Designing a minibinder for a peptidase M15B domain

The target is a peptidase M15B domain-containing protein from Spirochaetota, and the sequence used here may be just one domain of it.

Target sequence: MLERFHRENPGVGIFVRSSTRTFQDQRKIWNDKWDGTVLVNGVNLRKSIADPGKRAREILRYSSMPGTSRHHWGTDVDFNSLANSYFGKGKGKVIFDWLCAHGAEYGFCRPYTEGRQSGYNEEKWHWSYSPAAKIFLADWNKFVSGKAGTDAGAQFHGAREAWPLASLYVNSINEDCR

The site is largely helical and rich in aromatic and hydrophobic residues, including the target's Trp73, Tyr129, Ile135 and Phe136, with charges at Lys134 and Asp139. The binder has 65 residues and meets this site with two helices and the loop between them.

Starting binder: MNPLEFRFKLMAFIGKLLIKNGIIDEKVVKKAQKVIDKYSESGDFSEKNLKKAKKEIEKIIKKNS

In silico complex, binder last:
């Protein structure tokens, strides 16, 4: 996929910015945002949002809770930039348009498209290898969504408020990734 | 390790290996997934058992790549 892109688009660099994350990696990302150690959209959420349910939902606009990220499955990649605006112009638009035209030939789809009724905000950088990811989604729904997820819920800050939303966010994906 | 970490580590190993080898055949993916189920049902979530599962997965993917 990337070799063909570079052959067809000389001078435009596509690269994998992030891919696989462990449960512990995602827990650190989540806890840092929950605790105010890392700002969310320039805001310290521990100081600005006291209600734990509201704080969890604000984090979920931008980040998965531990155990629910498609990056745990090794099927999902983020290209170049974590900003939607990057893909709207210049080299970023060349990358995005090419991936939309050709990504499916290589088994890739976008789980987080614009216009979904629920779940994460749009992520133009996030591409998923659907031959594996759709099978792993079914596995998550069967083995992780219930009691196993409840046990994981004691493993990160704000889990009691966040975990009831897990199934919604895991399953609120573009139909092409199903 | 706990059962969830074990499962995700095997998924990540499968997912990365399938992408690297360009395997889009869902029958191959399902066959590899069954190895996760087999080793998870044993109740042995050790690094030794994780390595055994990874070797079995590699054989499946190599035969079908």
């Amino acid at each position: 996929m990337l070799e063909r892109f570079h052959r067809e688009n000389p001078g435009v660099g596509i690269f994998v910015r992030s891919s696989t994350r462990t449960f512990q990696d995602q827990r650190k990302i989540w806890n840092d945002k929950w605790d105010g150690t890392v700002l969310v959209n320039g805001v310290n959420l521990r100081k600005s949002i006291a209600d734990p349910g509201k704080r969890a939902r604000e984090i979920l606009r931008y980040s998965s809770m531990p155990g629910t990220s498609r990056h745990h499955w090794g099927t999902d990649v983020d290209f170049n930039s974590l900003a939607n605006s990057y893909f709207g112009k210049g080299k970023g638009k060349v990358i995005f348009d090419w991936l939309c035209a050709h990504g499916a030939e290589y088994g890739f789809c976008r789980p987080y498209t614009e216009g979904r009724q629920s779940g994460y905000n749009e992520e133009k950088w996030h591409w998923s290898y659907s031959p594996a990811a759709k099978i792993f989604l079914a596995d998550w729904n069967k083995f992780v969504s219930g009691k196993a997820g409840t046990d994981a819920g004691a493993q990160f800050h704000g889990a009691r408020e966040a975990w009831p939303l897990a199934s919604l966010y895991v399953n609120s994906i573009n139909e092409d990734c199903r | 390790m706990n059962p969830l970490e074990f499962r995700f580590k095997l998924m990540a190993f499968i997912g990365k290996l399938l992408i690297k080898n360009g395997i889009i055949d869902e029958k191959v993916v399902k066959k590899a997934q069954k190895v996760i189920d087999k080793y998870s049902e044993s109740g042995d979530f050790s690094e030794k058992n994780l390595k055994k599962a990874k070797k079995e997965i590699e054989k499946i993917i190599k035969k079908n790549s």

Nothing here is measured in a laboratory: both the structures and the effects of mutations are computed. Each design is made from the current lead, initially the starting binder, and compared with it. All mutations are in the binder.

1. Problem: Leu4, early in the binder's first helix, rests against target Val144. Might the L4F variant be expected to bind the target more poorly? Solution: No; predicted binding is similar. Phe4 keeps that contact and also reaches target Lys147, which seems to add little. The lead is unchanged.

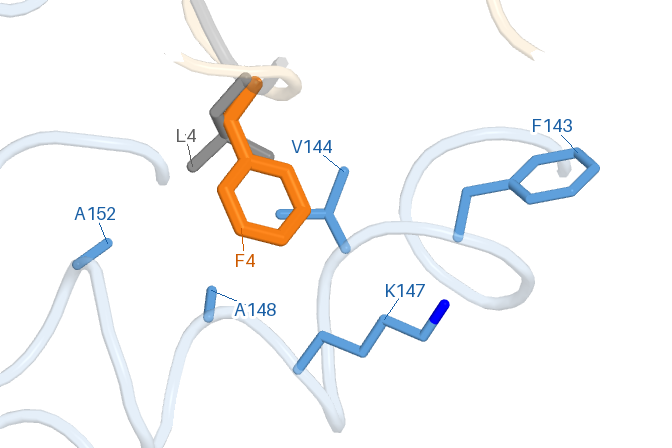
L4F near target Val144 and Lys147, with the old side chain gray, the new one orange and target residues blue. Only one of the repeated predictions is pictured each time, with dashes for its possible hydrogen bonds; the text goes by what most predictions agree on, which may be fewer bonds.

2. Problem: In the binder's first helix, Leu18 grazes target Tyr129 and Ala132. In its second, Glu26 contacts target Ile135 and forms a salt bridge with Lys134, while Asp37 lies near the like-charged target Asp139. Is L18W/E26V/D37E harmful or helpful? Solution: Very harmful, by prediction. Trp18 meets target Pro131, Ala132 and Ile135, but Val26 cannot form the salt bridge, and Glu37 reaches target Phe143 while remaining near Asp139. Binder Ile23 also loses its backbone hydrogen bond to target Tyr129. The lost polar contacts may outweigh the added packing, though no single mutation can be blamed.

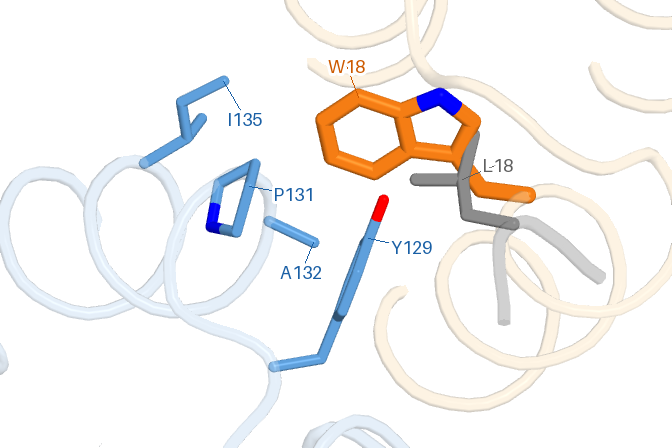
L18W beside target Tyr129, Pro131, Ala132 and Ile135.

3. Problem: Binder Met11 lies against target Trp73 and Phe136. On the second helix, binder Gln33 touches Phe136 and hydrogen-bonds to target Asp139, close to binder Asp37. Does M11R/Q33S/D37S compromise binding relative to the current lead? Solution: Yes, it is predicted to compromise it severely. Arg11 still meets both aromatic rings, but Ser33 loses the hydrogen bond and most of its packing, and Ser37 makes no lasting contact. A charge in a hydrophobic patch and a shortened side chain plausibly cost more than any relief from repulsion gains.

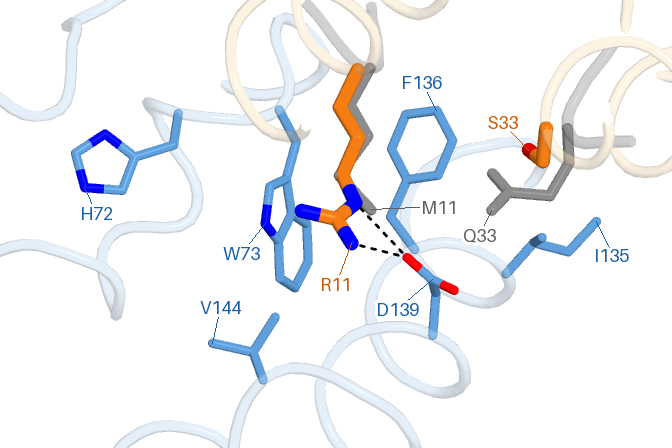
M11R and Q33S with target Trp73, Ile135, Phe136 and Asp139.

4. Problem: Binder Arg7 forms a salt bridge with target Asp139 and touches Phe143. Binder Ala12 brushes target Thr20, His72, Trp73 and Gly74. In the binder's loop, Ile24 contacts target Pro131 and Tyr129, hydrogen-bonding to the latter through its backbone. Might R7Y/A12L/I24M be expected to bind more poorly? Solution: Yes, much poorer binding is expected. Tyr7 trades the salt bridge for a hydrogen bond, Leu12 leans on target Thr20, and Met24 gains target Tyr106 but loses the backbone bond. Binder Glu26 loses its salt bridge too, so weaker charge pairing may contribute.

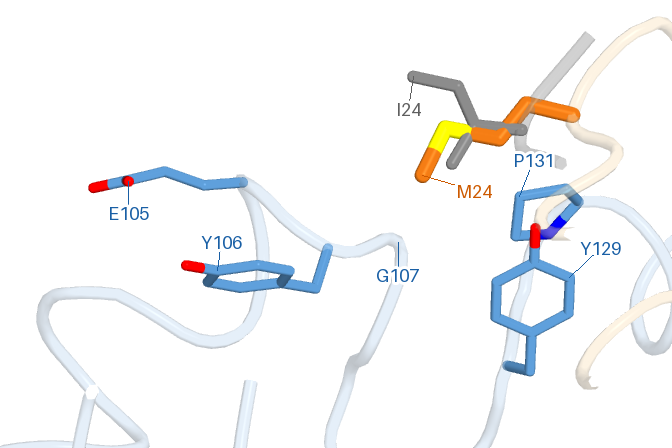
I24M among target Tyr106, Tyr129 and Pro131.

5. Problem: Binder Phe8 is surrounded by target Phe23, Gly67, His72, Trp73 and Trp140. On the same helix, Leu4 touches target Val144 and Leu18 skims target Tyr129 and Ala132. Is L4M/F8K/L18Y harmful or helpful? Solution: Very harmful, the prediction suggests. The variant cannot be placed reliably on the target, so there are no contacts to explain the result. Putting a charged lysine into an aromatic pocket is one possible cause.

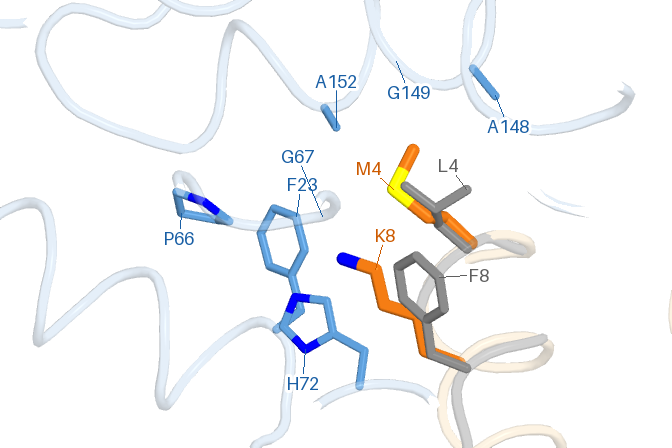
F8K and L4M, laid onto the earlier design's pose, near target Phe23, Gly67, His72 and Ala152.

6. Problem: Along the binder's first helix, Leu4 meets target Val144, Arg7 pairs with target Asp139, and Ala12 sits lightly by target Trp73. Does L4I/R7M/A12V compromise binding relative to the current lead? Solution: Yes, modelled binding falls sharply. Ile4 shifts to target Ala152, and Val12 gains packing and a backbone hydrogen bond to target Trp73. Met7 keeps target Phe143 but gives up the salt bridge. Both designs that replace Arg7 fare badly, which hints that its charge matters, although both also enlarge Ala12.

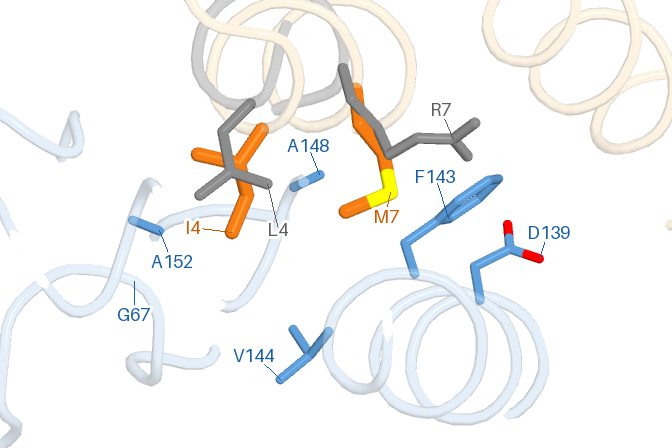
L4I and R7M near target Asp139, Phe143, Val144 and Ala152.

7. Problem: Binder Lys16, in the first helix, touches target Gly74, and their backbones share a hydrogen bond. Might K16R be expected to bind more poorly? Solution: No; similar binding is expected. Arg16 keeps the backbone bond and exchanges the packing for a hydrogen bond to target Thr20, apparently an even trade. The starting binder remains the lead.

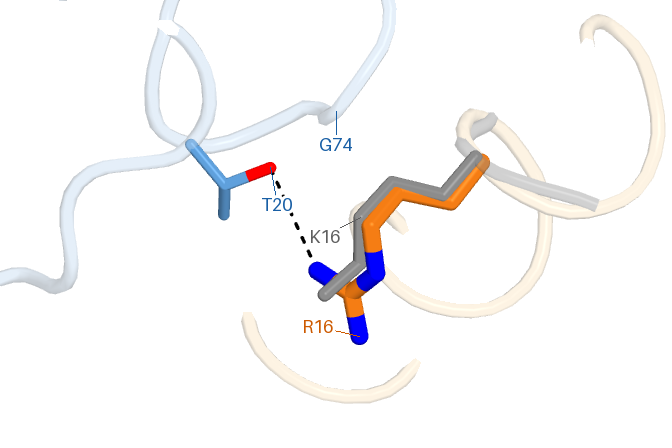
K16R beside target Thr20 and Gly74.

8. Problem: Binder Leu18 makes only glancing contact with target Tyr129 and Ala132. Is L18I harmful or helpful? Solution: Neither, by prediction. Ile18 sits more closely against both, while binder Ile24 loses contact with target Pro131. The gain and loss may cancel, and the mutation is not kept.

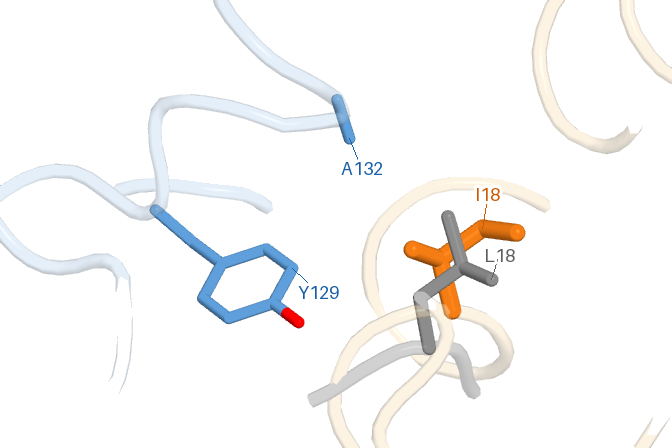
L18I beside target Tyr129 and Ala132.

9. Problem: Binder Phe8 occupies the pocket lined by target Phe23, Gly67, His72, Trp73 and Trp140. Does F8Y compromise binding relative to the current lead? Solution: Yes, predicted binding is weaker. Tyr8 hydrogen-bonds to target Trp140 and the Gly67 backbone, but no longer packs against the rings of Phe23 and Trp140. A hydroxyl must shed water to enter a pocket, and the new bonds may not repay that cost and the lost packing.

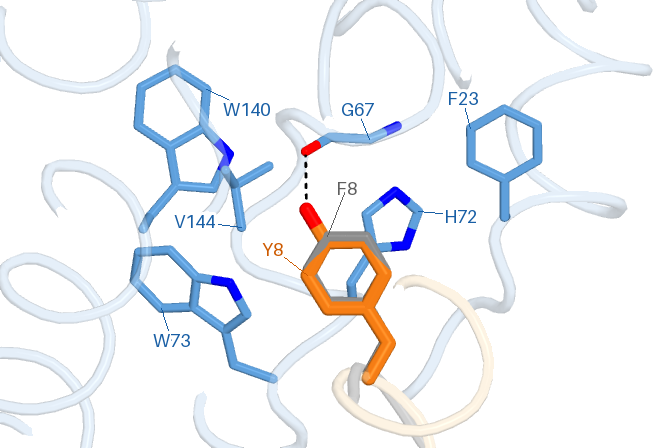
F8Y among target Phe23, Gly67, His72, Trp73 and Trp140.

10. Problem: Binder Ala12 only just reaches target Thr20 and the stretch from His72 to Gly74. Might A12Y be expected to bind more poorly? Solution: Yes, poorer binding is expected. Tyr12 makes fuller contact with target Thr20, Trp73 and Gly74, so the contacts alone do not explain the decline. A large ring may fit awkwardly where the two backbones run close together.

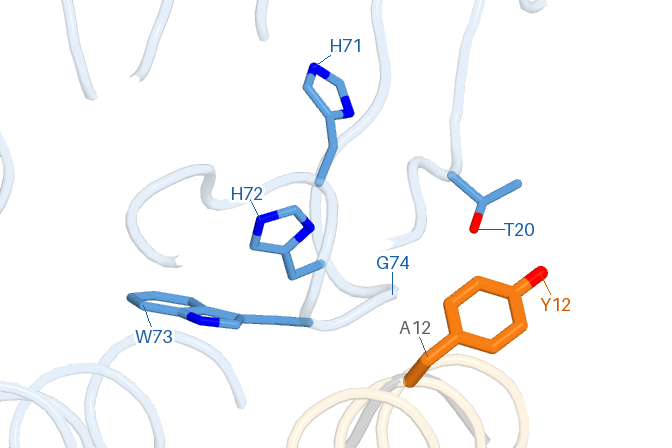
A12Y near target Thr20, Trp73 and Gly74.

11. Problem: Asn2, in the loop before the binder's first helix, has no persistent contact with the target. Is N2F harmful or helpful? Solution: Helpful, according to the prediction, and this design becomes the current lead. Phe2 settles against target Phe23, Gly153 and Ala154. This added hydrophobic contact seems to outweigh two losses: binder Glu5's hydrogen bond to target Gln24 and binder Lys16's packing against target Gly74.

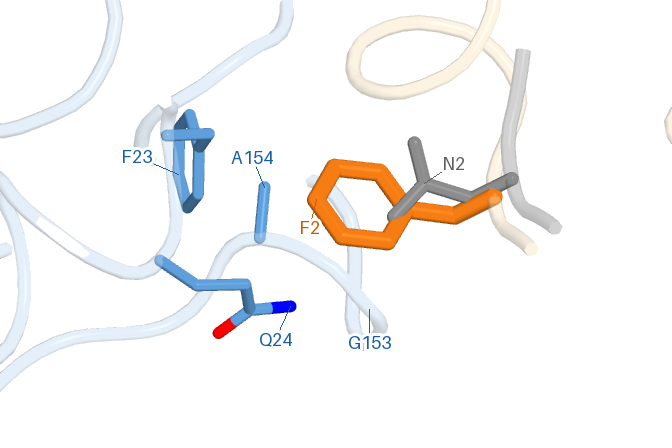
N2F with target Phe23, Gln24, Gly153 and Ala154.

12. Problem: Binder Ala12 grazes target His72 and its neighbours, binder Lys16 bonds to the backbone of target Gly74, and Ser42, in a binder loop, makes no regular contact. Does A12G/K16E/S42T compromise binding relative to the current lead? Solution: No, it is predicted to match the lead, which stays in place. Gly12 forms a backbone hydrogen bond with target His72. Glu16 keeps the Gly74 bond and both touches and hydrogen-bonds to target Thr20, while Thr42 stays out of the interface. A level result can conceal opposing effects.

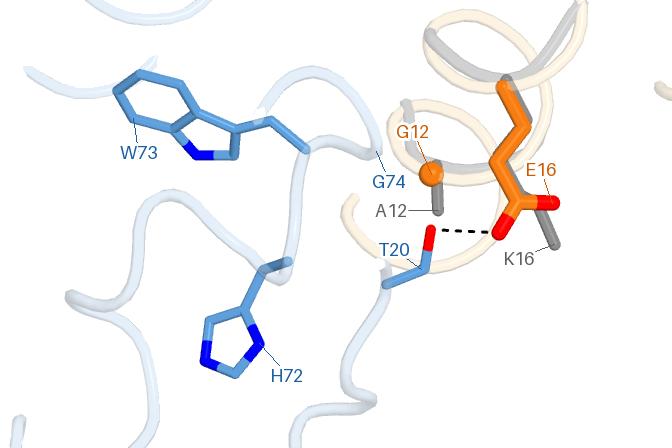
A12G and K16E near target Thr20, His72, Trp73 and Gly74.

13. Problem: The lead still has Ala12 lying lightly against target His72 and Trp73. Might A12G alone be expected to bind more poorly? Solution: Yes, weaker binding is predicted. Gly12 again bonds to the backbone of target His72, and the contacts offer no clear explanation. Glycine's flexibility may destabilize the helix. K16E or S42T apparently offsets the cost in the previous design, more plausibly K16E, since it touches the target.

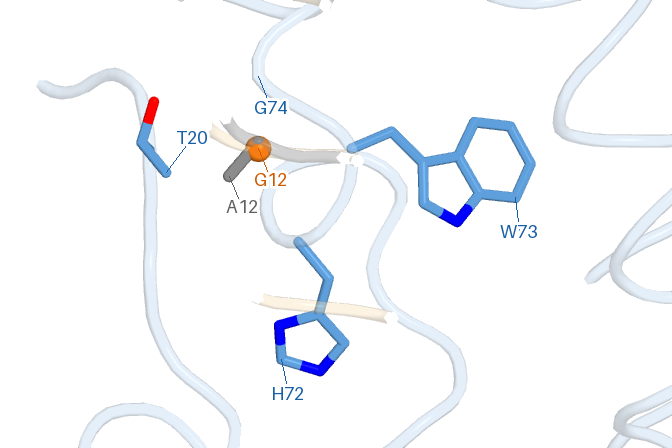
A12G beside target Thr20, His72, Trp73 and Gly74.

14. Problem: Binder Lys16 holds target Gly74 through a backbone hydrogen bond. Is K16E alone harmful or helpful? Solution: Neither, in the computed comparison, so the lead is unchanged. Glu16 keeps that bond and adds one to target Thr20. Arginine and glutamate each perform about as well as lysine, suggesting that charge matters little here.

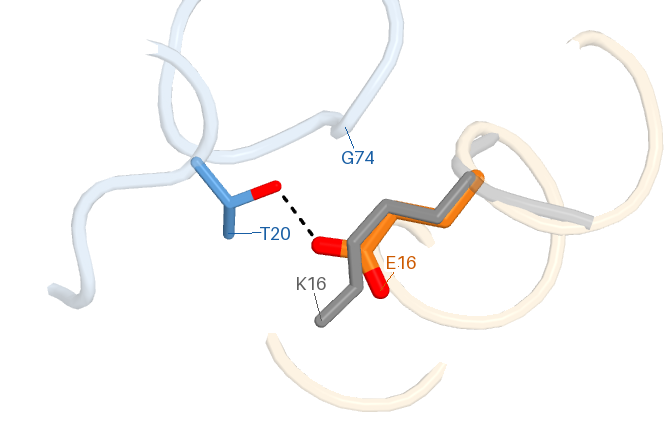
K16E beside target Thr20 and Gly74.

15. Problem: Binder Phe8 fills its aromatic pocket and, in this lead, also touches target Val144. Binder Leu18 skims target Tyr129 and Ala132, and binder Ile19 nestles against target Thr75, Phe108 and Tyr129. Does F8L/L18P/I19M compromise binding relative to the current lead? Solution: Yes, it is predicted to. Leu8 retains only target Gly67 and His72, Pro18 meets target Tyr129, and Met19 keeps only target Phe108. Binder Lys16 also loses its backbone bond. Proline may distort the helix, but its effect is not isolated.

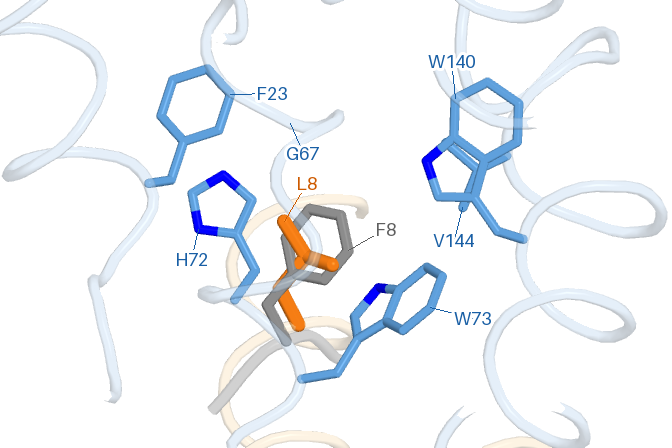
F8L with target Phe23, Gly67, His72, Trp73 and Trp140.

16. Problem: The binder's Phe8 sits in the aromatic pocket, its Lys16 bonds to target Gly74, and its Ile24 touches target Pro131 and makes a backbone hydrogen bond to Tyr129. Might F8L/K16E/I24M be expected to bind more poorly? Solution: No; it is predicted to bind better and becomes the current lead. Leu8 again contacts just target Gly67 and His72, and Glu16 hydrogen-bonds to target Thr20 and Gly74. Met24 loses the Tyr129 bond but spans target Tyr106, Gly107 and Pro131, while binder Phe2 shifts onto target Ala152 and Gln155. Methionine's reach and this repacking may make up for the smaller Leu8. The credit belongs to the combination: K16E is neutral alone, and F8L and I24M each appear in a poorer design with other partners.

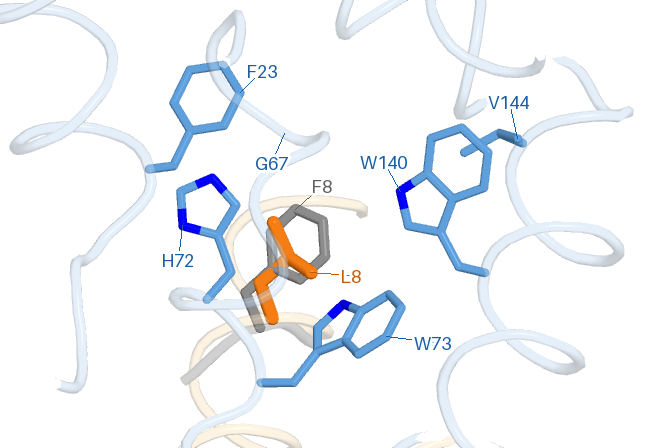
F8L among target Gly67, His72, Trp73, Trp140 and Val144.

The best design overall is this last one, N2F/F8L/K16E/I24M relative to the start. It is predicted to bind far better than the starting binder, and its interface is modelled with confidence.

Final binder: MFPLEFRLKLMAFIGELLIKNGIMDEKVVKKAQKVIDKYSESGDFSEKNLKKAKKEIEKIIKKNS

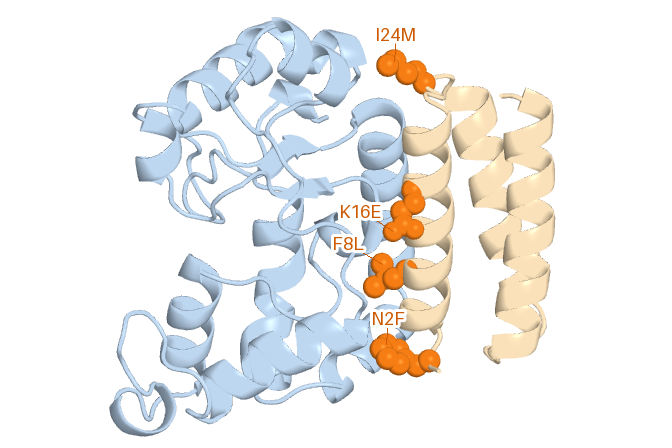
The final complex, with the target pale blue, the binder pale orange and side chains that differ from the start as orange spheres.

For this target, the predictions favor a hydrophobic face running from the binder's N-terminus along its first helix and into the loop. Phe2 against target Phe23 is the only gain traced to a single mutation. Binder Met11 and Ile14 cover target Phe136, and binder Ile19 meets target Phe108 and Tyr129. Position 8 appears to need a nonpolar side chain, either phenylalanine or, alongside Glu16 and a Met24 that reaches target Tyr106, leucine. On the binder's second helix, Val29 and Lys30 lie against target Ile135.

Around that face, the favored design keeps salt bridges from binder Arg7 to target Asp139 and from binder Glu26 to target Lys134, plus backbone hydrogen bonds from binder positions 16 and 23 to target Gly74 and Tyr129. Position 16 accepts a long polar side chain of either charge, while alanine is the safest choice at position 12. The predictions argue against tyrosine at 8, and against bulk or an uncompensated glycine at 12. On the weaker evidence of combined mutations, they also discourage a positive charge at 8 or 11, proline within the first helix, and giving up either salt bridge.